Reading side-chain changes in a minibinder against an oyster protein

A tryptophan marks one end of a largely hydrophobic, helical patch on a glycolipid transfer protein domain-containing protein from oysters (Ostreidae). That protein is the target here, and the binder is a helical miniprotein of 78 residues. All structures and outcomes below are computed rather than measured, so real binding may differ.

Target sequence: MAEFEEDAKKDFDLEVVEVNFRESLKEDHDVDLKCYLRAYSELARFFRLCGTLFYFVAKDLEGKINVITDLMQKNNQSYCTVRALMLQEASSSQRPGACALLRLHRALELILQFMARLSKSSDDERTSDIAAEVYKNTMAKHDTWLVQKLAGFAMYTLPSRKTLIETMCKQDYEQSSLLVQRATEAGKPVFDAIELEFTSRGMN

Starting binder: MTLEEMVRDVARRRRERRDEDASIFTLQFVFLALYAAHRAKGGSASKEEFLELARRVLKEEGVENADEIVEGVRELLQ

In silico complex, binder last:
Amino acid sequence: MAEFEEDAKKDFDLEVVEVNFRESLKEDHDVDLKCYLRAYSELARFFRLCGTLFYFVAKDLEGKINVITDLMQKNNQSYCTVRALMLQEASSSQRPGACALLRLHRALELILQFMARLSKSSDDERTSDIAAEVYKNTMAKHDTWLVQKLAGFAMYTLPSRKTLIETMCKQDYEQSSLLVQRATEAGKPVFDAIELEFTSRGMN
Amino acid sequence: MTLEEMVRDVARRRRERRDEDASIFTLQFVFLALYAAHRAKGGSASKEEFLELARRVLKEEGVENADEIVEGVRELLQ
């Protein structure tokens, strides 16, 4: 009993998400990728707590994080920020960093909208319904038919809202709406900045 | 839709090759998620009942590598 509780408590911290998203956004609206990927790594850990299917979602996202991390280690000047990455790969036929970033970016829209919706909902609402609405409005247009089927089936396996909030806010359920709101508010401007970089360059 | 009907829909789409980006691993995750949704909705099929249903329907629909697909799903269910 106690051993399993300790493992659950180690895995996710909304403050890590909030602080690193906030620090990733520069005054000129470029985005520091080191901070961005730290926030995103913490978000990927959240999926490990949502159940067996979402463990594999986490592994996919971590794979994309690792692509960019590896590029940064090999060429920090070209991969330290979103604009640097975009400039490095704009005229290349191979765009491994931009492809990985785009996958993370599109998933982030779904994640932030889902979290915002959870913070505003009541425990009476089904998480599968919330997730389906958000998925339809964000990610579905980017996915093949088979991936849309996967997402549709997976949503029925989501924990209840109460369980998700308790998982996200391990210290205090009462403050949970504020903590989730702070994280989503920190992430929104980062998402918007990256969206602008993709649309202005036509690389989406 | 019944469990068998859902399995058959996925199998037909796979054979028709309309989703060229789908890897065998992605298909295995679709079946994993399909079974999990079945159980979440109160369905009674056991893991083995589901796997043998999937094997039968994949073969009936002419999907190559049916046995490999099902054995990968078995590993994921463990």

The binder's second helix lies against target L53, F56, L146, L150, F153 and Y156, while its first helix reaches the tryptophan, W145, and nearby K149. Each mutant is made from, and compared with, the best design so far, called the reference. Initially this is the starting binder.

The first mutant combines D19Y and A33D. Binder D19 sits in a loop without steady target contact, while A33, in the second helix, rests on target F153. The binder bearing both is predicted to stick less well than the reference. It has no reliable bound position. Burying a charge against phenylalanine is plausibly costly, but either change could be responsible.

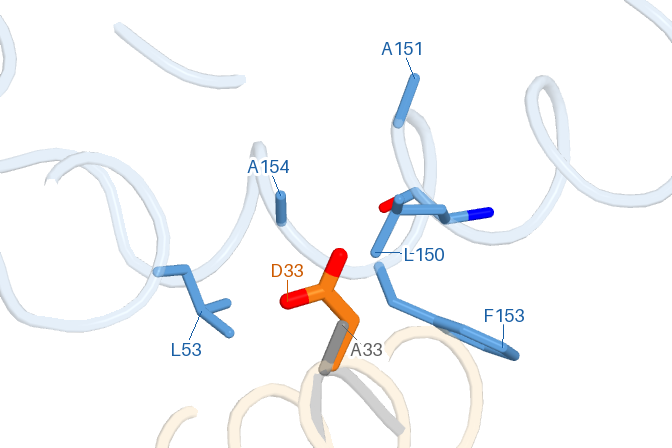
A33D is overlaid on the earlier pose near target L53, L150 and F153, with the old side chain gray, the new one orange and target residues blue. In every panel, a dashed line is a polar contact in that particular model; only those that persist from model to model count as bonds in the text.

Next, D19Y is paired with V10L, in the first helix, where valine grazes target W145. The modeled pair appears to impair binding. Again the binder cannot be placed confidently. The shared D19Y is a suspect, though it is never tested alone.

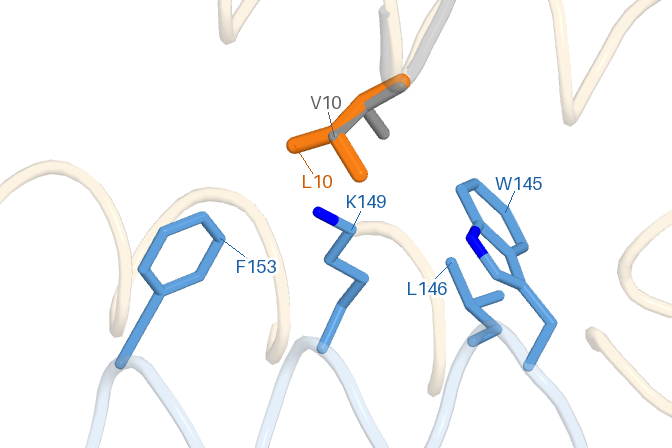
V10L is overlaid on the earlier pose near target W145, K149 and F153.

F29L changes a second-helix phenylalanine that lies against target F56 and L150. With it included, the binder is expected to outbind the reference by a wide margin. Leucine keeps both partners, and binder F25 now also reaches target F56. A smaller side chain may let the helix settle more snugly. This mutant becomes the reference.

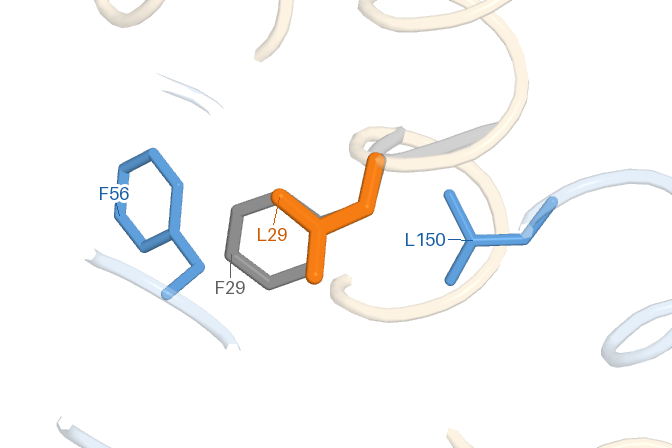
F29L is shown with target F56 and L150.

K41E reverses the charge of a lysine late in the second helix that leans on target Y156. This binder is predicted to stick far worse than the reference. No dependable bound arrangement emerges. Lysine can offer an aromatic ring both a long hydrocarbon stem and a positive tip, which glutamate probably cannot replace.

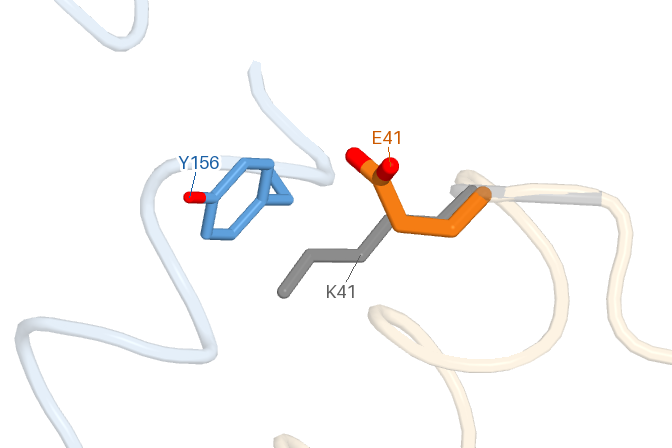
K41E is overlaid on the earlier pose beside target Y156.

R17L replaces a first-helix arginine resting on target W145. In the model, it appears to impair binding severely. Leucine touches target L146 instead, so a new hydrophobic contact need not be a gain. This position may be too exposed to suit a greasy side chain.

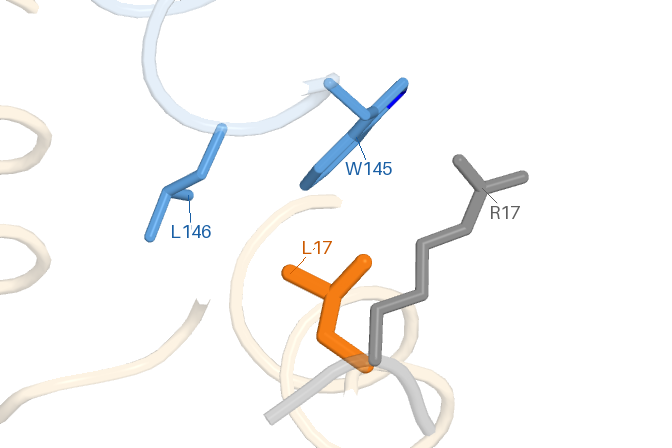
R17L is shown with target W145 and L146.

One helical turn earlier, R13E changes another arginine lying on target W145. With this change, the binder is expected to outbind the reference. Glutamate keeps that contact and forms a salt bridge with target K149. Binder R14 gains target W145 and binder V30 gains target K149, while binder A40 leaves target Y156. Removing a positive charge near the target lysine plausibly helps. R13E joins F29L in the reference.

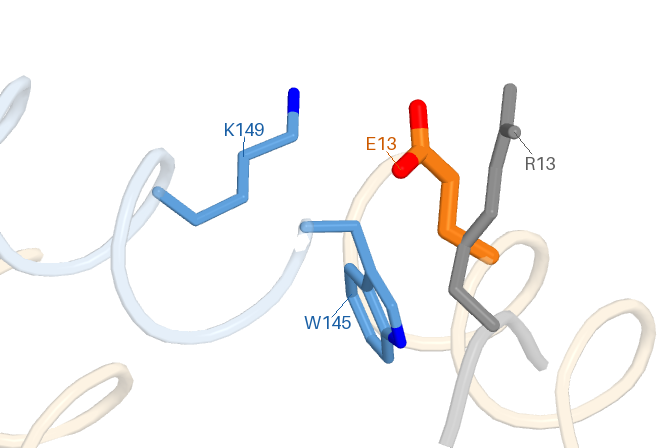
R13E is shown with target W145 and K149.

V30L and L32Y enlarge two second-helix residues. V30 touches target L146, K149, L150 and F153, and L32 touches target L53. The binder bearing both is predicted to stick about as well as the reference. Both positions keep their partners, and the tyrosine adds a hydrogen bond to target T52. Elsewhere, contacts are both gained and lost, perhaps canceling out. Neither change is kept.

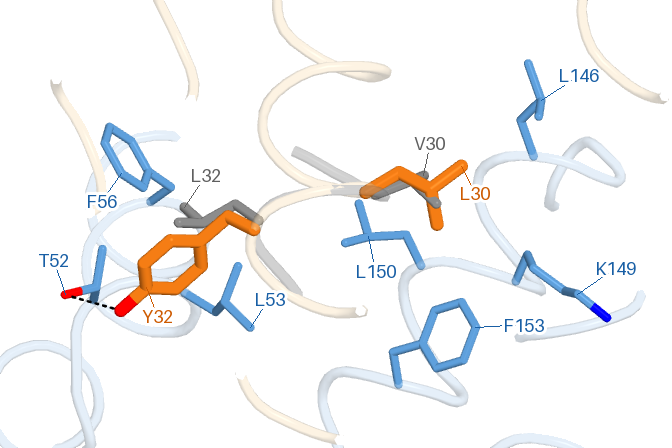
V30L and L32Y are shown with target T52, L53, L146, L150 and F153.

The next mutant carries L29M and A33H. Binder L29 contacts target F56 and L150, while A33 now contacts target L53 and F153. Modeled together, the changes appear to weaken binding. The binder shifts: methionine only brushes target L146 and L150, histidine meets target L150, and binder D9 loses its salt bridge to target K149. Binder M6 and E13 find new contacts, apparently too little to compensate. Histidine may be too bulky here, though its effect is not isolated.

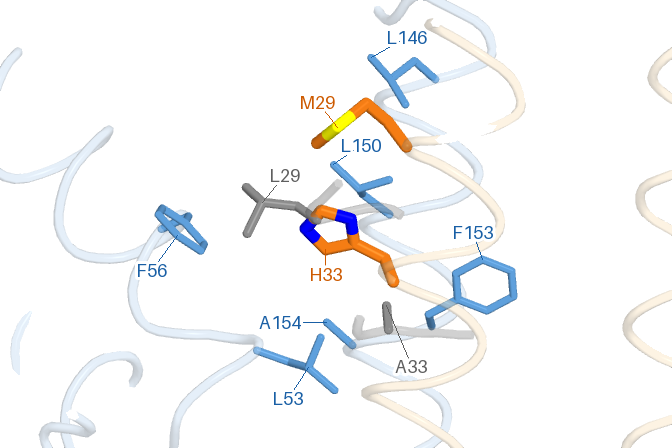
A33H and L29M are shown with target L53, F56, L150 and F153.

R17N puts a short, polar residue in place of the arginine on target W145. With it, the binder is expected to track the reference closely. Asparagine makes no steady target contact, which suggests that polarity matters more here than touching the tryptophan. The reference keeps R17.

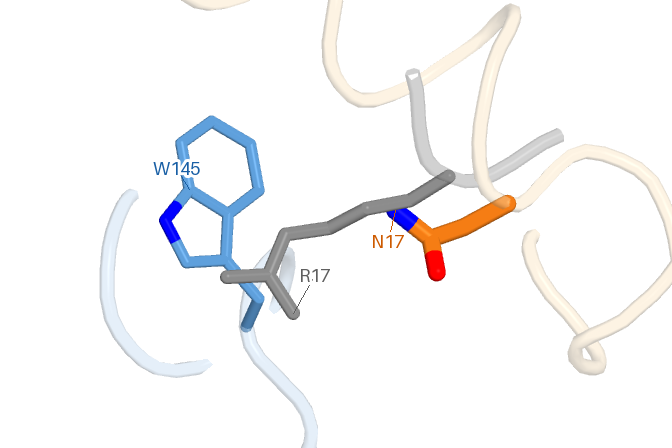
R17N is shown with target W145.

K41F exchanges the lysine on target Y156 for an aromatic residue. The resulting binder is predicted to hold less well than the reference. Phenylalanine still meets the tyrosine, so the contacts alone do not explain the drop. The missing positive charge might.

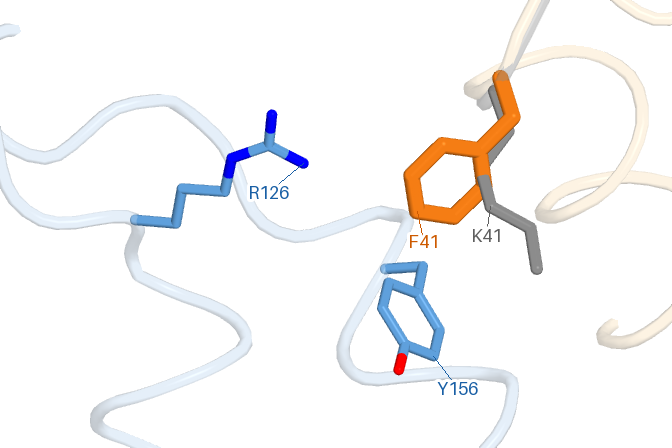
K41F is shown with target R126 and Y156.

D9A removes the first-helix carboxylate that pairs with target K149. As modeled, it appears to weaken binding greatly. Alanine has no steady partner, and binder R14 slips off target W145. The salt bridge from position 9 therefore seems important, even with binder E13 available to the same lysine.

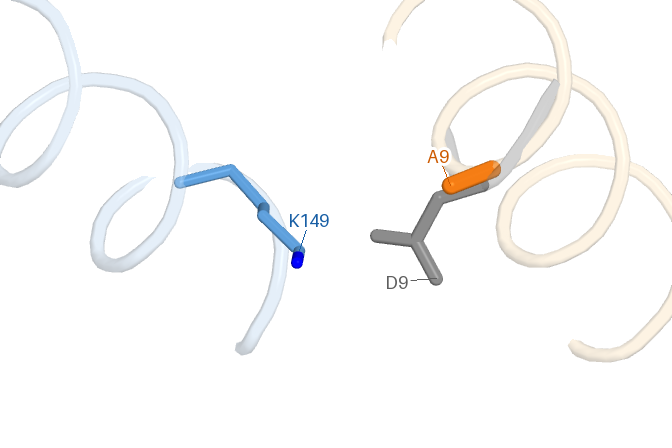
D9A is shown with target K149.

V30S changes the valine nestled among target L146, K149, L150 and F153. With serine there, the binder is expected to fall far short of the reference. Its placement on the target becomes uncertain. A small hydroxyl-bearing residue probably leaves this hydrophobic center underfilled and is costly to strip of water.

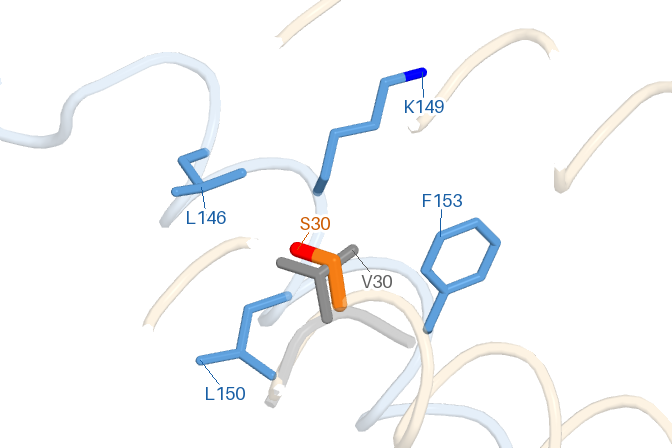
V30S is overlaid on the earlier pose among target L146, K149, L150 and F153.

R17F puts a ring where arginine lies on target W145. This binder is predicted to stick worse than the reference. Phenylalanine preserves the contact, yet like leucine it fares worse than the arginine it replaces, again suggesting a preference for polar residues.

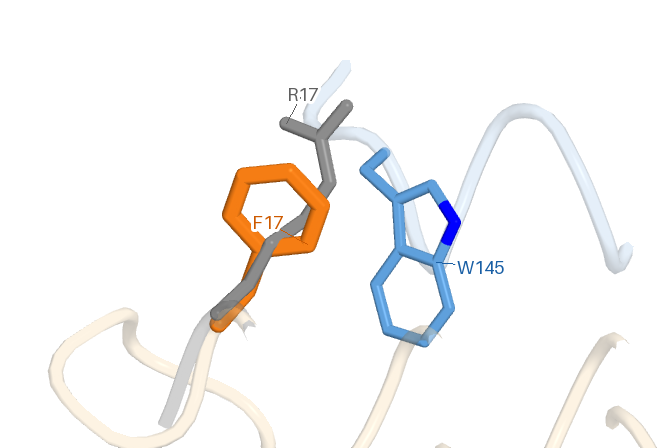
R17F is shown with target W145.

A22Y enlarges a loop alanine that only skims target W145 and L146. The modeled change appears to leave binding about the same. Tyrosine settles against target L146, but contact from a peripheral loop may be worth little. The change is not carried forward.

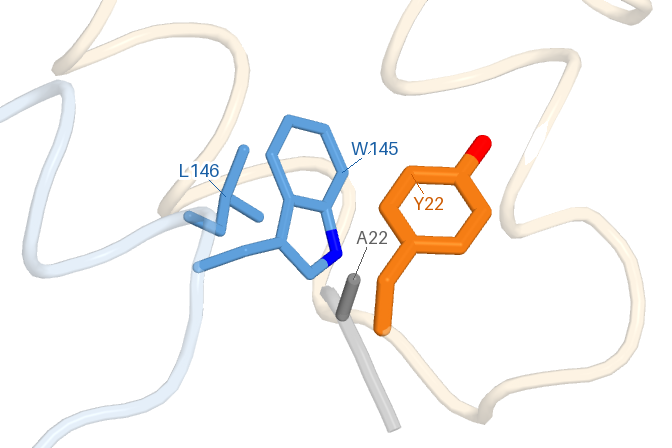
A22Y is shown with target W145 and L146.

E13Q and L34I come together. Binder E13 touches target W145 and pairs with target K149, while L34, in the second helix, lies on target F153. With both included, the binder is expected to outbind the reference. Glutamine keeps the tryptophan contact without the salt bridge, and isoleucine stays on target F153, now joined by binder M6. Binder V30 loses touch with target K149. Neither change can take sole credit, but position 13 seems not to require a negative charge. Both enter the reference.

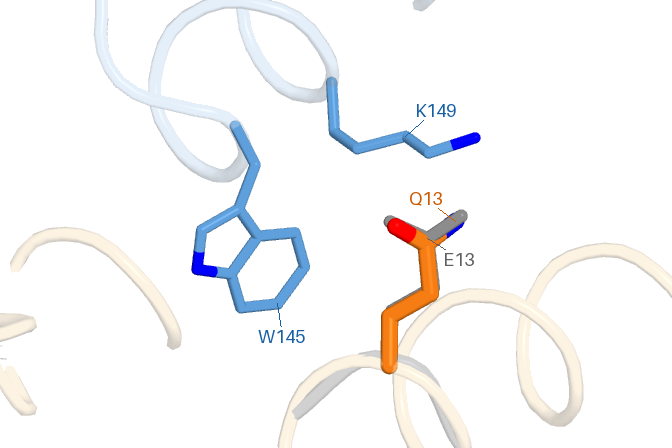
E13Q is shown with target W145 and K149.

K41Y again replaces the lysine lying on target Y156. The binder bearing it is predicted to stick far worse than the reference. The two tyrosines touch, but as with phenylalanine, a neutral ring seems a poor substitute for a flexible, charged chain.

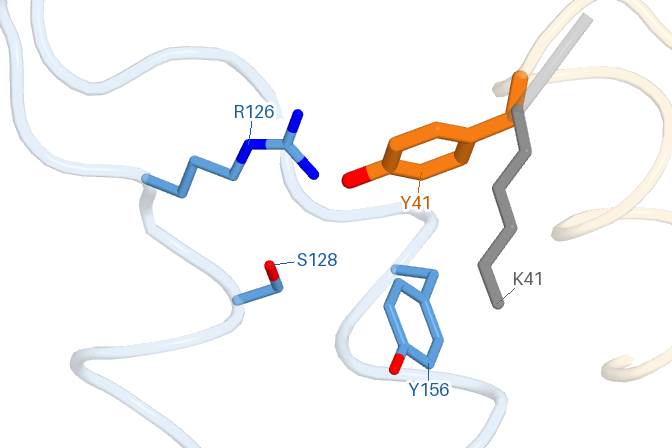
K41Y is shown with target R126, S128 and Y156.

R17G and K41W change the residues resting on target W145 and Y156, respectively. In the model, the pair appears to impair binding sharply. Glycine has no lasting contact, the new tryptophan stays on target Y156, and binder V30 loses target F153. Glycine may loosen the first helix, and other rings at position 41 also fare poorly, so both changes could contribute.

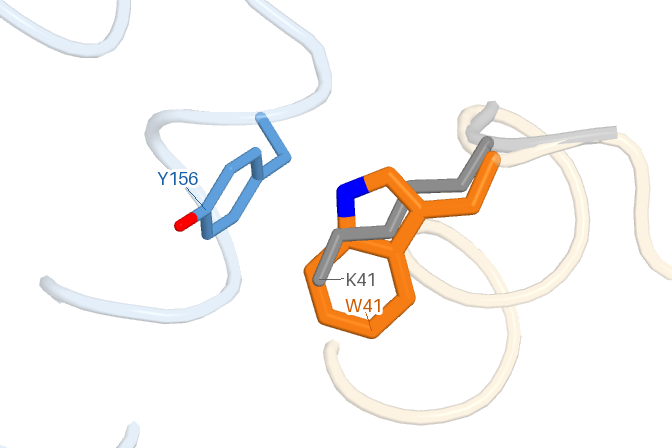
K41W is shown with target Y156.

D9N neutralizes the partner of target K149, and the accompanying T26D changes a second-helix threonine on target L146. With these included, the binder is expected to underperform the reference. The salt bridge becomes a hydrogen bond, the new aspartate still touches target L146, and binder F25 loses target F56. Weaker attraction to the lysine and a charge beside leucine are both plausible costs. Neither change is kept.

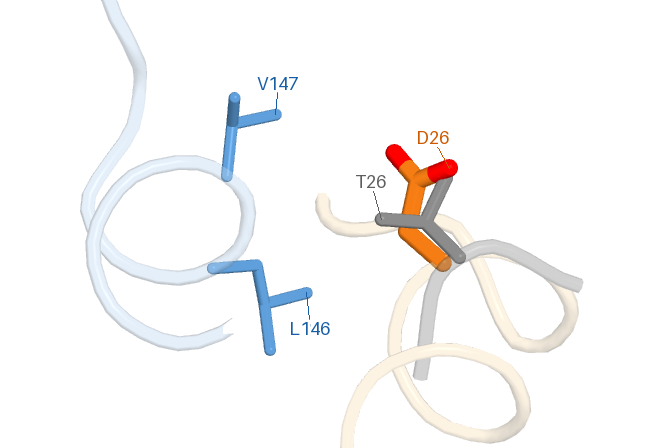
T26D is shown with target L146 and V147.

The best design overall carries R13Q, F29L and L34I relative to the start. It is predicted to bind far better than the starting binder, and its interface is modeled with confidence.

Final binder: MTLEEMVRDVARQRRERRDEDASIFTLQLVFLAIYAAHRAKGGSASKEEFLELARRVLKEEGVENADEIVEGVRELLQ

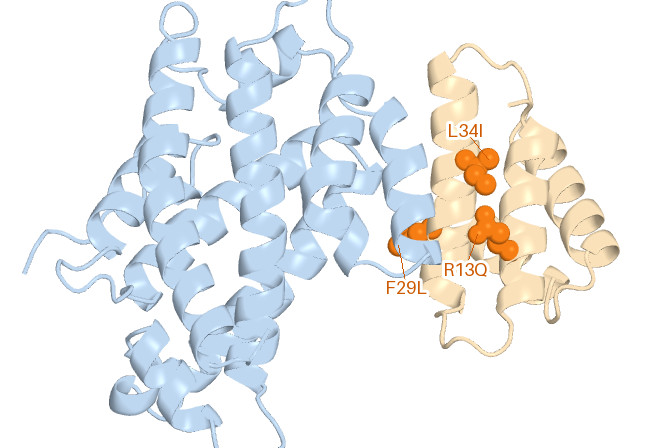
The whole final complex has the target in pale blue, the binder in pale orange and the side chains that differ from the start as orange spheres.

For this target, the predictions favor a helix presenting compact hydrophobic side chains: binder L29 against target F56 and L150, with binder V30, A33 and I34 around target F153. Leucine beats phenylalanine at position 29, and serine at 30 is strongly disfavored. Charge or bulk at 33 also looks risky, although that evidence comes from paired changes.

Around this core, the predictions favor polar residues: binder D9 paired with target K149, glutamine or glutamate rather than arginine at 13 beside target W145, arginine or asparagine at 17, and lysine at 41 on target Y156. They argue against removing the charge at 9, placing hydrophobic residues at 17, or putting an acid or an aromatic ring at 41, even when the replacement still touches the target.